# Antibody variants against a Sel1 repeat protein

The target was a Sel1 repeat family protein from Mitsuokella, possibly a single domain of it.

Target sequence (residues written without a prefix): MHGSVLAGALLNRGINSYKAGHYEAALHDLFIADKQGHMKAARYIGLCYENGYGVKKDVKKAAEWFHKAASRGDETKNAPKPSPRANA

Starting Fv (heavy chain H: and light chain L:, each numbered sequentially): VH: QVQLQESGGGLVNLGGSMTLSCVASGFTFDDYVMSWVRQTPEKTLELVAAINNNGDKTYYPDTLKGRVTISRDNAKKTLYLQMSSLNFEDTALYYCARIYLENPYIDYWGQGTTVTVSS VL: DIELTQSPPSLPVSLGDQVSISCRSSQSLLHSNGYTYLHWYLQKPGQSPKLVIYKVSNRASGVPDRFSGSGSGTDFTLKISRVAAEDLGLYFCSQTTQDPLTFGSGTKLEIK

The two are predicted to dock like this:
Amino acid sequence: MHGSVLAGALLNRGINSYKAGHYEAALHDLFIADKQGHMKAARYIGLCYENGYGVKKDVKKAAEWFHKAASRGDETKNAPKPSPRANA
Amino acid sequence: QVQLQESGGGLVNLGGSMTLSCVASGFTFDDYVMSWVRQTPEKTLELVAAINNNGDKTYYPDTLKGRVTISRDNAKKTLYLQMSSLNFEDTALYYCARIYLENPYIDYWGQGTTVTVSS
Amino acid sequence: DIELTQSPPSLPVSLGDQVSISCRSSQSLLHSNGYTYLHWYLQKPGQSPKLVIYKVSNRASGVPDRFSGSGSGTDFTLKISRVAAEDLGLYFCSQTTQDPLTFGSGTKLEIK
């Protein structure tokens, strides 16, 4: 919170990897950031499941992760648009 | 192998300035939060500054704000600490320290560079 | 900032002794995520600090099982069941539950 150099550093690394299309690296950081309590991580994990980014596409799991994000008060205002061609 | 090599310490006059450097090798420097931690002659450890992995967020203790600047050059894998208006309380061994983000803690320390403030 | 107070400041021992070092925090180190980010470092004479225990009770890689950590909330303990010569030096607790990270006051483990 105050002096937030450590707080959110792992989340930010995960989001940067996601934006760069490095989805396996992104998910590594995002799963750990979620366990650390960072609200935005769950939304990005949900996007990965929805689109098959770094994981097998699974819309039911995506819905579960989006629900987790909503219960934490996360918003979609600044979410990056996924790359449709990155799912394989 | 992870290595952190500090340099730039030495004797400095009261009120003077100096810059410390830390060259990193053996890991992806851009993936880590880096910090400077000093150890006083009384062996007390104090965080002096911290900087996030891409360099856009910094931390300084209130007692050091305005006279200490941390920076990093990710292309050169080098961490810097600029200090000014040095006083006797700044006499210490200054460590470059790497922070493991997955369980946040310092996982590697350099050997340190000694700063001695004299009149 | 979170203040960490260790006791005793100096602990004279004989090799083979069982010893305990205490760390007390000015406020709870329990993070809202359920983890407690209290760590222990050993600084051997002439060396840099090295991690011994992380998150209260987890031994760092290569640390022998004679080291154990315990505690919760504000009170934490590092135990060494059979002190060896390589265990001598200066012990620090440290916390990363809240920024900025802080260090304990230190405990020197030395031969009687």

All structures and outcomes described here were predicted by computation, and none was measured in an experiment.

## H:A50M and L:V56I

H:Ala50, in CDR-H2, rested against Val5 in the target's N-terminal loop, while L:Val56, in CDR-L2, had no lasting contact with the target. Together, the mutations to methionine and isoleucine were expected to help, and the variant became the baseline.

H:Met50 reached both Val5 and Leu6, L:Ile56 stayed out of contact, and L:Asp99 lost its hydrogen bond to the Leu6 backbone. A longer nonpolar side chain plausibly covered this hydrophobic patch better, but this variant alone could not apportion the credit.

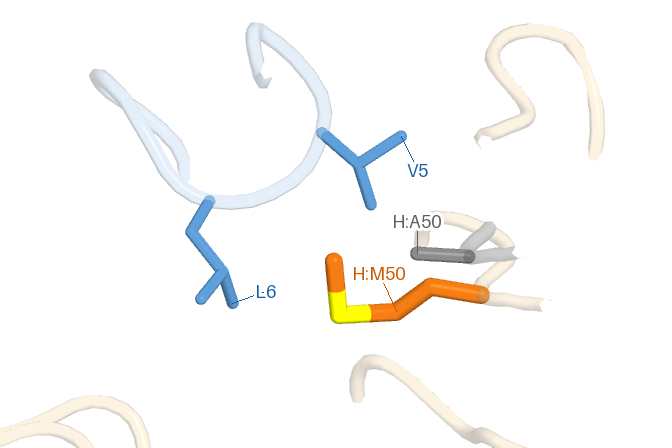
H:A50M beside Val5 and Leu6, with the old side chain in gray, the new one in orange and target residues in blue. Throughout, dashed lines are the polar contacts of just the one model drawn; the description keeps to bonds found in a majority of the models.

## L:N33I

L:Asn33, in CDR-L1, lay against Gln36 and hydrogen-bonded to its backbone. Isoleucine here was expected to hurt, so asparagine stayed.

L:Ile33 still touched Gln36, and L:Tyr35 gained packing against Lys35, but the hydrogen bond was gone. A hydrocarbon side chain cannot satisfy a polar backbone group, which probably accounted for the cost.

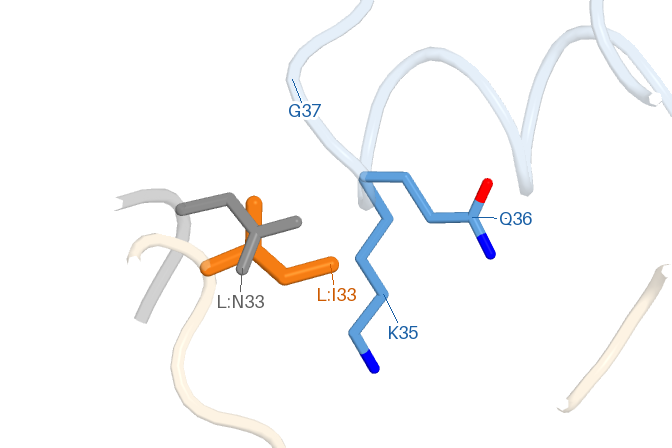
L:N33I with Lys35, Gln36 and Gly37.

## H:I99G

H:Ile99, in CDR-H3, leaned on Leu6. The glycine mutation was expected to hurt badly and was discarded.

The variant could not be placed reliably on the target. Glycine removes the side chain and frees the backbone, so it may have both uncovered Leu6 and loosened the loop.

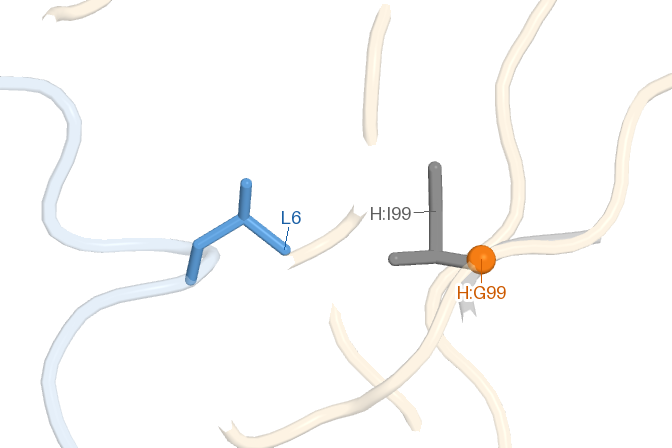
H:I99G near Leu6, with the variant overlaid on the baseline's pose.

## H:V33F

H:Val33, in CDR-H1, touched both Val5 and Leu6. Enlarging it to phenylalanine was expected to hurt considerably, and the baseline stood.

The binder shifted, and the ring met Ala9 instead. New contacts appeared, including a hydrogen bond from H:Asn52 to Asn12, but H:Glu102 lost its salt bridge to Arg13 and H:Asp31 no longer lay against that arginine. The ring was probably too large for the space valine had filled.

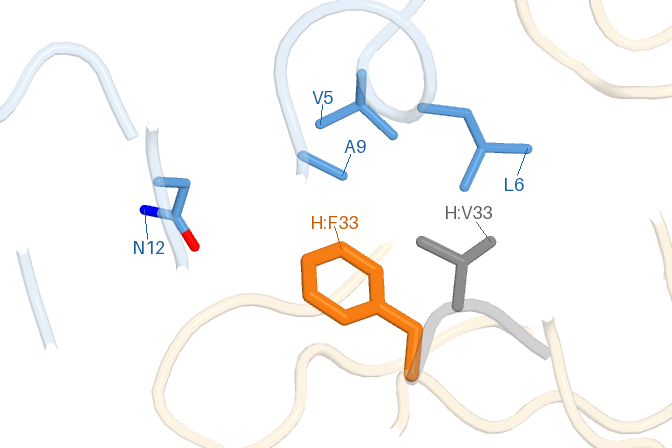
H:V33F with Val5, Leu6, Ala9 and Asn12.

## H:M50V

H:Met50 spanned Val5 and Leu6. A change to valine was expected to hurt, and methionine was retained.

H:Val50 reached only Val5, as the original alanine had. Nonpolar character alone was apparently insufficient, and the position seemed to need methionine's length.

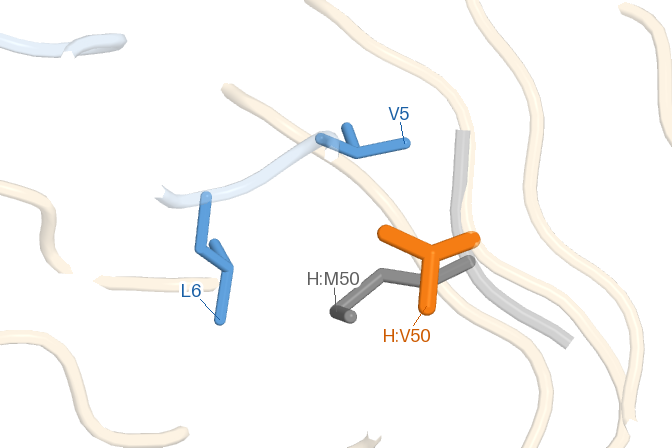
H:M50V next to Val5 and Leu6.

## L:D99E

In the baseline, L:Asp99 of CDR-L3 only grazed Met1, Ser4 and Leu6. Lengthening it to glutamate was expected to help, and this mutation was carried forward.

L:Glu99 settled against Gly3 and Leu6 and hydrogen-bonded to the backbone of Val5 and Leu6. The extra methylene likely brought the carboxylate within comfortable reach of the loop's amide groups. The gain came even though H:Val33 lost its packing with Val5, and H:Ile99 with Leu6.

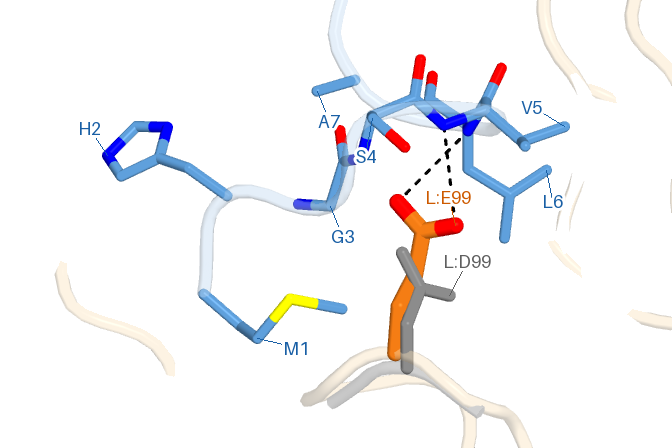
L:D99E along the target segment from Met1 to Ala7.

## L:H31W

L:His31, in CDR-L1, made no consistent contact with the target. Tryptophan in its place was expected to hurt substantially and was not adopted.

The indole lay against Met1 and His2, and H:Pro104 also picked up Met1. Meanwhile, L:Asn33 lost both its hydrogen bond and its packing at Gln36, and H:Glu102 lost touch with Leu10. Contact with the probably mobile end of the target chain seemed a poor exchange for these interactions.

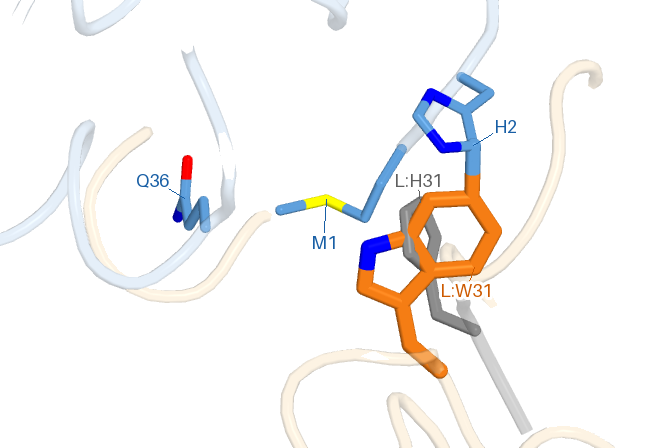
L:H31W with Met1, His2 and Gln36.

## L:Y37Q

L:Tyr37, also in CDR-L1, merely brushed Gln36. The variant with glutamine was expected to hurt a great deal, so tyrosine remained.

L:Gln37 had no stable target contact. H:Asn53 gained a hydrogen bond to the Ala9 backbone, but hydrogen bonds were lost from H:Asp31 to Arg13, and from H:Glu102 and L:Asn33 to Gln36. Such scattered losses suggested that the ring had helped position the binder's loops.

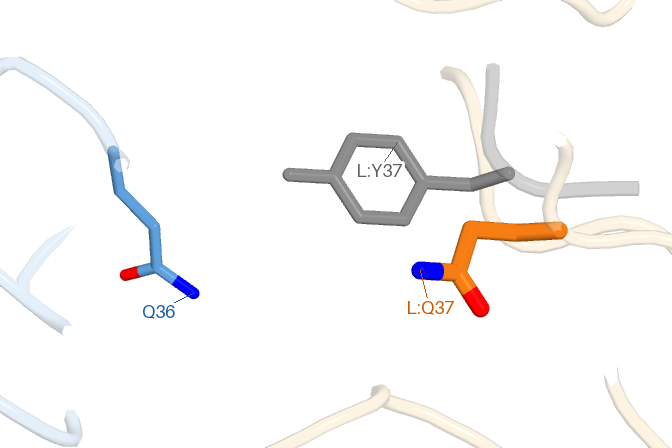
L:Y37Q near Gln36.

## H:V33L

By this point, H:Val33 packed against Leu6. Leucine, just one carbon larger, was expected to hurt severely and was rejected.

No dependable binding arrangement emerged. Taken with the phenylalanine variant, this pointed to a tight site suited to valine's compact, beta-branched shape.

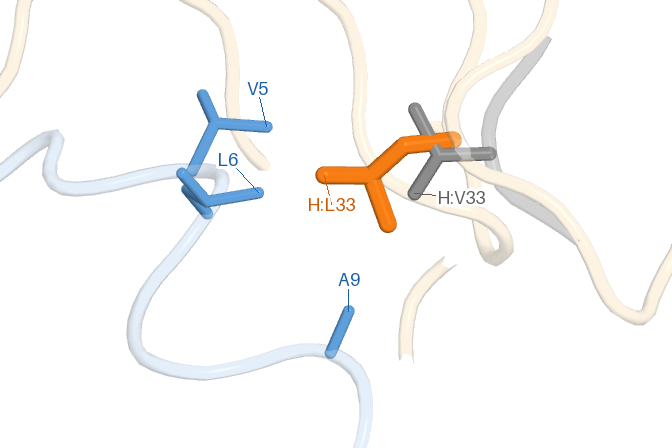
H:V33L with Val5, Leu6 and Ala9.

## H:I99V

H:Ile99 had only a glancing contact with Leu6 in this baseline. Trimming it to valine was expected to hurt greatly, and isoleucine was kept.

H:Val99 also grazed Leu6, so its own contacts did not explain the result. Elsewhere, H:Val33 regained Val5, but H:Glu102 lost Leu10, and the hydrogen bonds from L:Asn33 to Gln36 and L:Glu99 to Leu6 disappeared. As with glycine, reduced bulk may have left CDR-H3 less well supported.

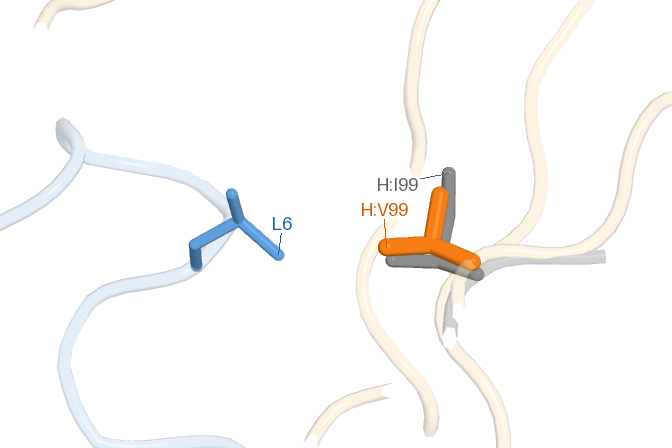
H:I99V beside Leu6.

## H:M50A

H:Met50 still covered Val5 and Leu6. Restoring the original alanine was expected to hurt heavily, leaving the baseline unchanged.

H:Ala50 touched only Val5. Although H:Val33 and H:Ile99 recovered some packing, L:Glu99 lost its hydrogen bond and packing at Leu6, and H:Glu102 lost Leu10. Because L:Ile56 was retained, this variant isolated methionine's value and supported the inference that reaching Leu6 mattered.

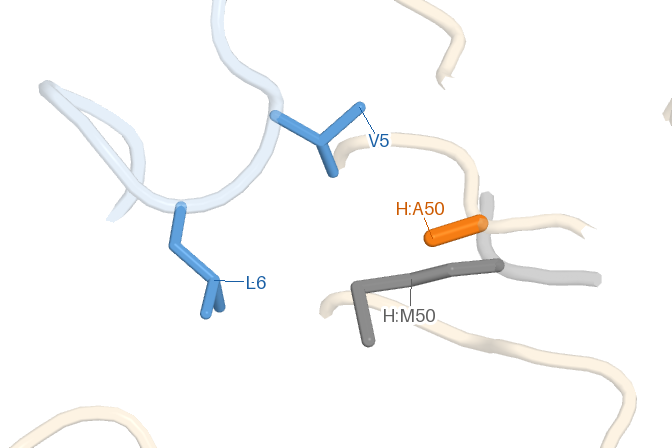
H:M50A with Val5 and Leu6.

## L:Y37R

L:Tyr37, with its faint contact to Gln36, was next replaced by arginine. This mutation was expected to hurt and was dropped.

L:Arg37 found no lasting partner on the target. H:Asn53 and H:Asn54 gained hydrogen bonds to the Ala9 backbone and Asn16, respectively. However, H:Asp31 lost its hydrogen bond to Arg13, and H:Glu102 lost its salt bridge there and its hydrogen bond to Gln36. A flexible, charged side chain apparently could not supply the ring's support.

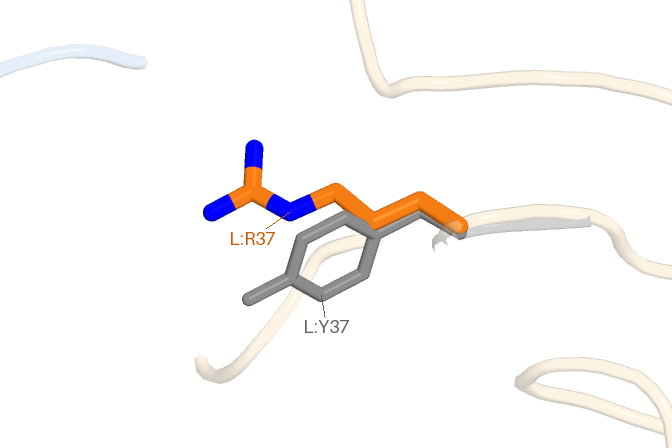
L:Y37R with the baseline binder overlaid on the variant's pose, and no target residue near enough to be drawn.

## H:P104L

H:Pro104, in CDR-H3, made only marginal contact with Leu6. The leucine mutation was expected to help, and it joined the baseline.

H:Leu104 itself had no persistent target contact. Instead, H:Ile99 packed against Leu6 again, and the H:Leu101 backbone gained a hydrogen bond to Gln36. The benefit was probably indirect, with the removal of proline's backbone constraint letting the loop sit better.

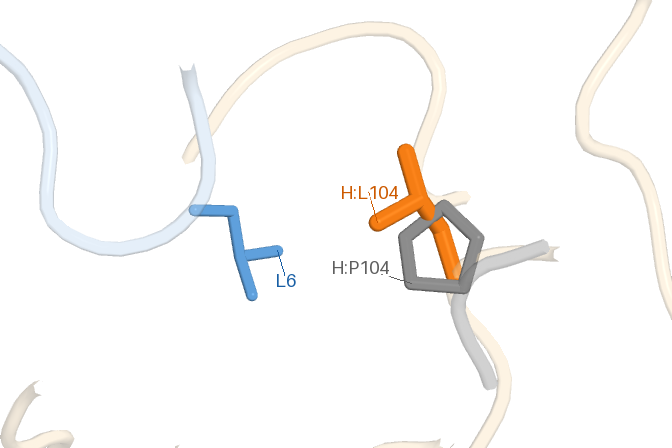
H:P104L near Leu6.

## H:L101Y

H:Leu101, in CDR-H3, lay against the helical residues Ala9 and Leu10, and its backbone hydrogen-bonded to Gln36. Tyrosine was expected to hurt markedly and was not kept.

H:Tyr101 still touched Ala9 and Leu10 and added packing and a hydrogen bond with Arg13. Yet the bond to Gln36 vanished, Arg13 lost its salt bridge with H:Glu102 and its hydrogen bond with H:Asp31, and H:Val33 moved from Leu6 to Ala9. The larger, polar ring seemed to displace better interactions than it made.

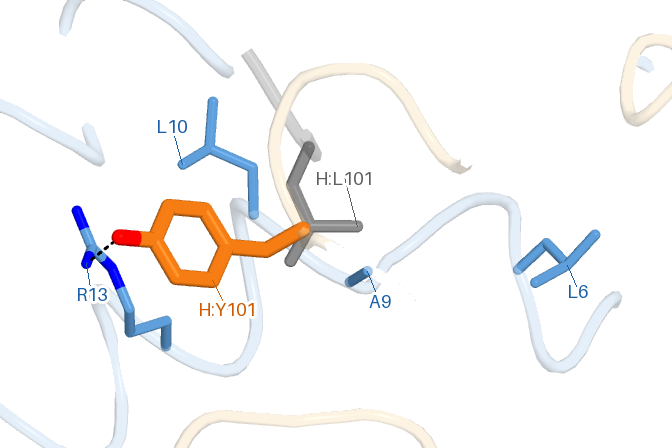
H:L101Y with Leu6, Ala9, Leu10 and Arg13.

## L:Y37I

L:Tyr37, still at the fringe of Gln36, was changed to isoleucine. The substitution was expected to hurt, so the baseline held.

L:Ile37 made no regular contact with the target. H:Leu104 gained packing with Leu6, while H:Ile99 lost it and H:Leu101 lost its hydrogen bond to Gln36. Polar, charged and aliphatic replacements had all disturbed heavy-chain contacts, consistent with a structural role for the aromatic ring.

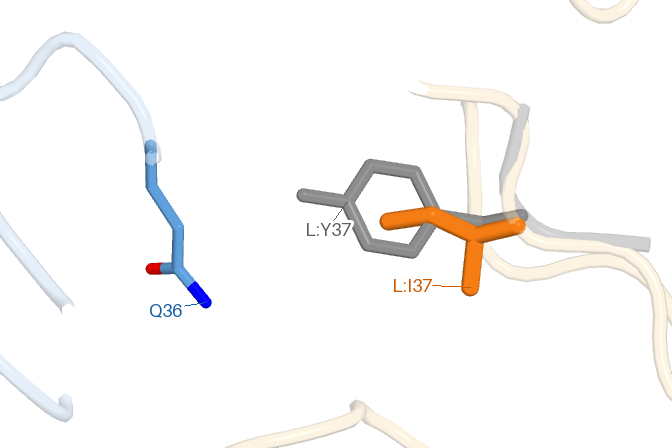
L:Y37I beside Gln36.

## H:T58L and H:L101H

H:Thr58, in CDR-H2, skimmed Val5, while H:Leu101 covered Ala9 and Leu10 and bonded to Gln36 through its backbone. In combination, leucine at H:58 and histidine at H:101 were expected to hurt sharply, and neither was carried forward.

The prediction gave no trustworthy placement for this variant. A polar ring at H:101 may have fitted poorly, as tyrosine seemed to, but the two mutations' effects could not be separated.

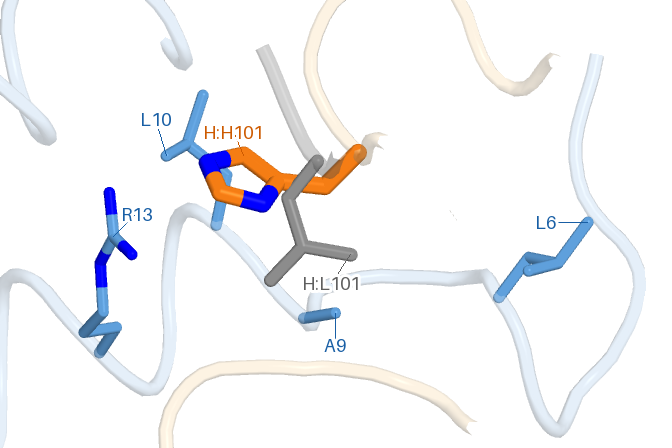
H:L101H with Leu6, Ala9, Leu10 and Arg13.

## The resulting design

The best design carried H:A50M, H:P104L, L:V56I and L:D99E. It was predicted to be far better than the starting antibody, and its interface was modelled with confidence.

Final sequences: VH: QVQLQESGGGLVNLGGSMTLSCVASGFTFDDYVMSWVRQTPEKTLELVAMINNNGDKTYYPDTLKGRVTISRDNAKKTLYLQMSSLNFEDTALYYCARIYLENLYIDYWGQGTTVTVSS VL: DIELTQSPPSLPVSLGDQVSISCRSSQSLLHSNGYTYLHWYLQKPGQSPKLVIYKISNRASGVPDRFSGSGSGTDFTLKISRVAAEDLGLYFCSQTTQEPLTFGSGTKLEIK

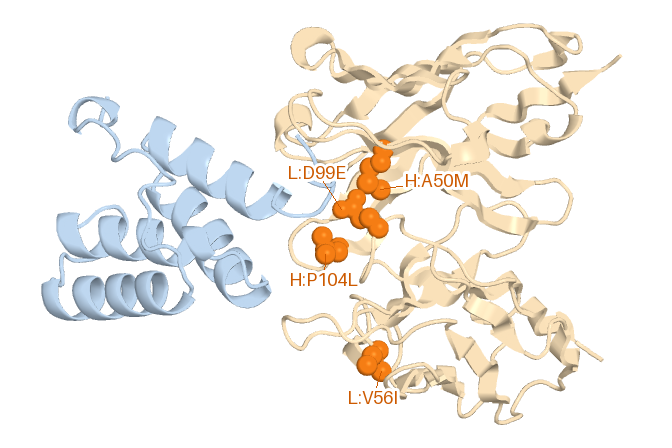
The whole final complex, with the target in pale blue, the binder in pale orange and side chains that differ from the start as orange spheres.

## What this target wants from a binder

The predictions favored closely fitted nonpolar side chains around Val5 and Leu6: a compact valine at H:33, a long methionine at H:50 and an isoleucine at H:99. The same target loop offered hydrogen bonds, and glutamate at L:99 was preferred to aspartate, ultimately engaging Ser4 and the backbone from Val5 to Ala7.

On the helices, the models favored leucine at H:101 over Ala9 and Leu10, and asparagine at L:33 for the Gln36 backbone. H:Glu102 formed a salt bridge with Arg13, hydrogen-bonded to His28 and Gln36, and packed against Leu10 and Ile32, despite the nearby like charge of Asp29. H:Asp31 also held Arg13, and L:Tyr35 lay against Lys35, although none of these three binder residues was varied.

Positions with little direct contact mattered too: the predictions favored tyrosine at L:37 and leucine over proline at H:104, probably for their effects on loop shape. They disfavored enlarging H:33, shortening H:50 or H:99, and placing bulky rings at L:31 or H:101. New contacts generally failed to compensate when established interactions with Arg13 or Gln36 were lost.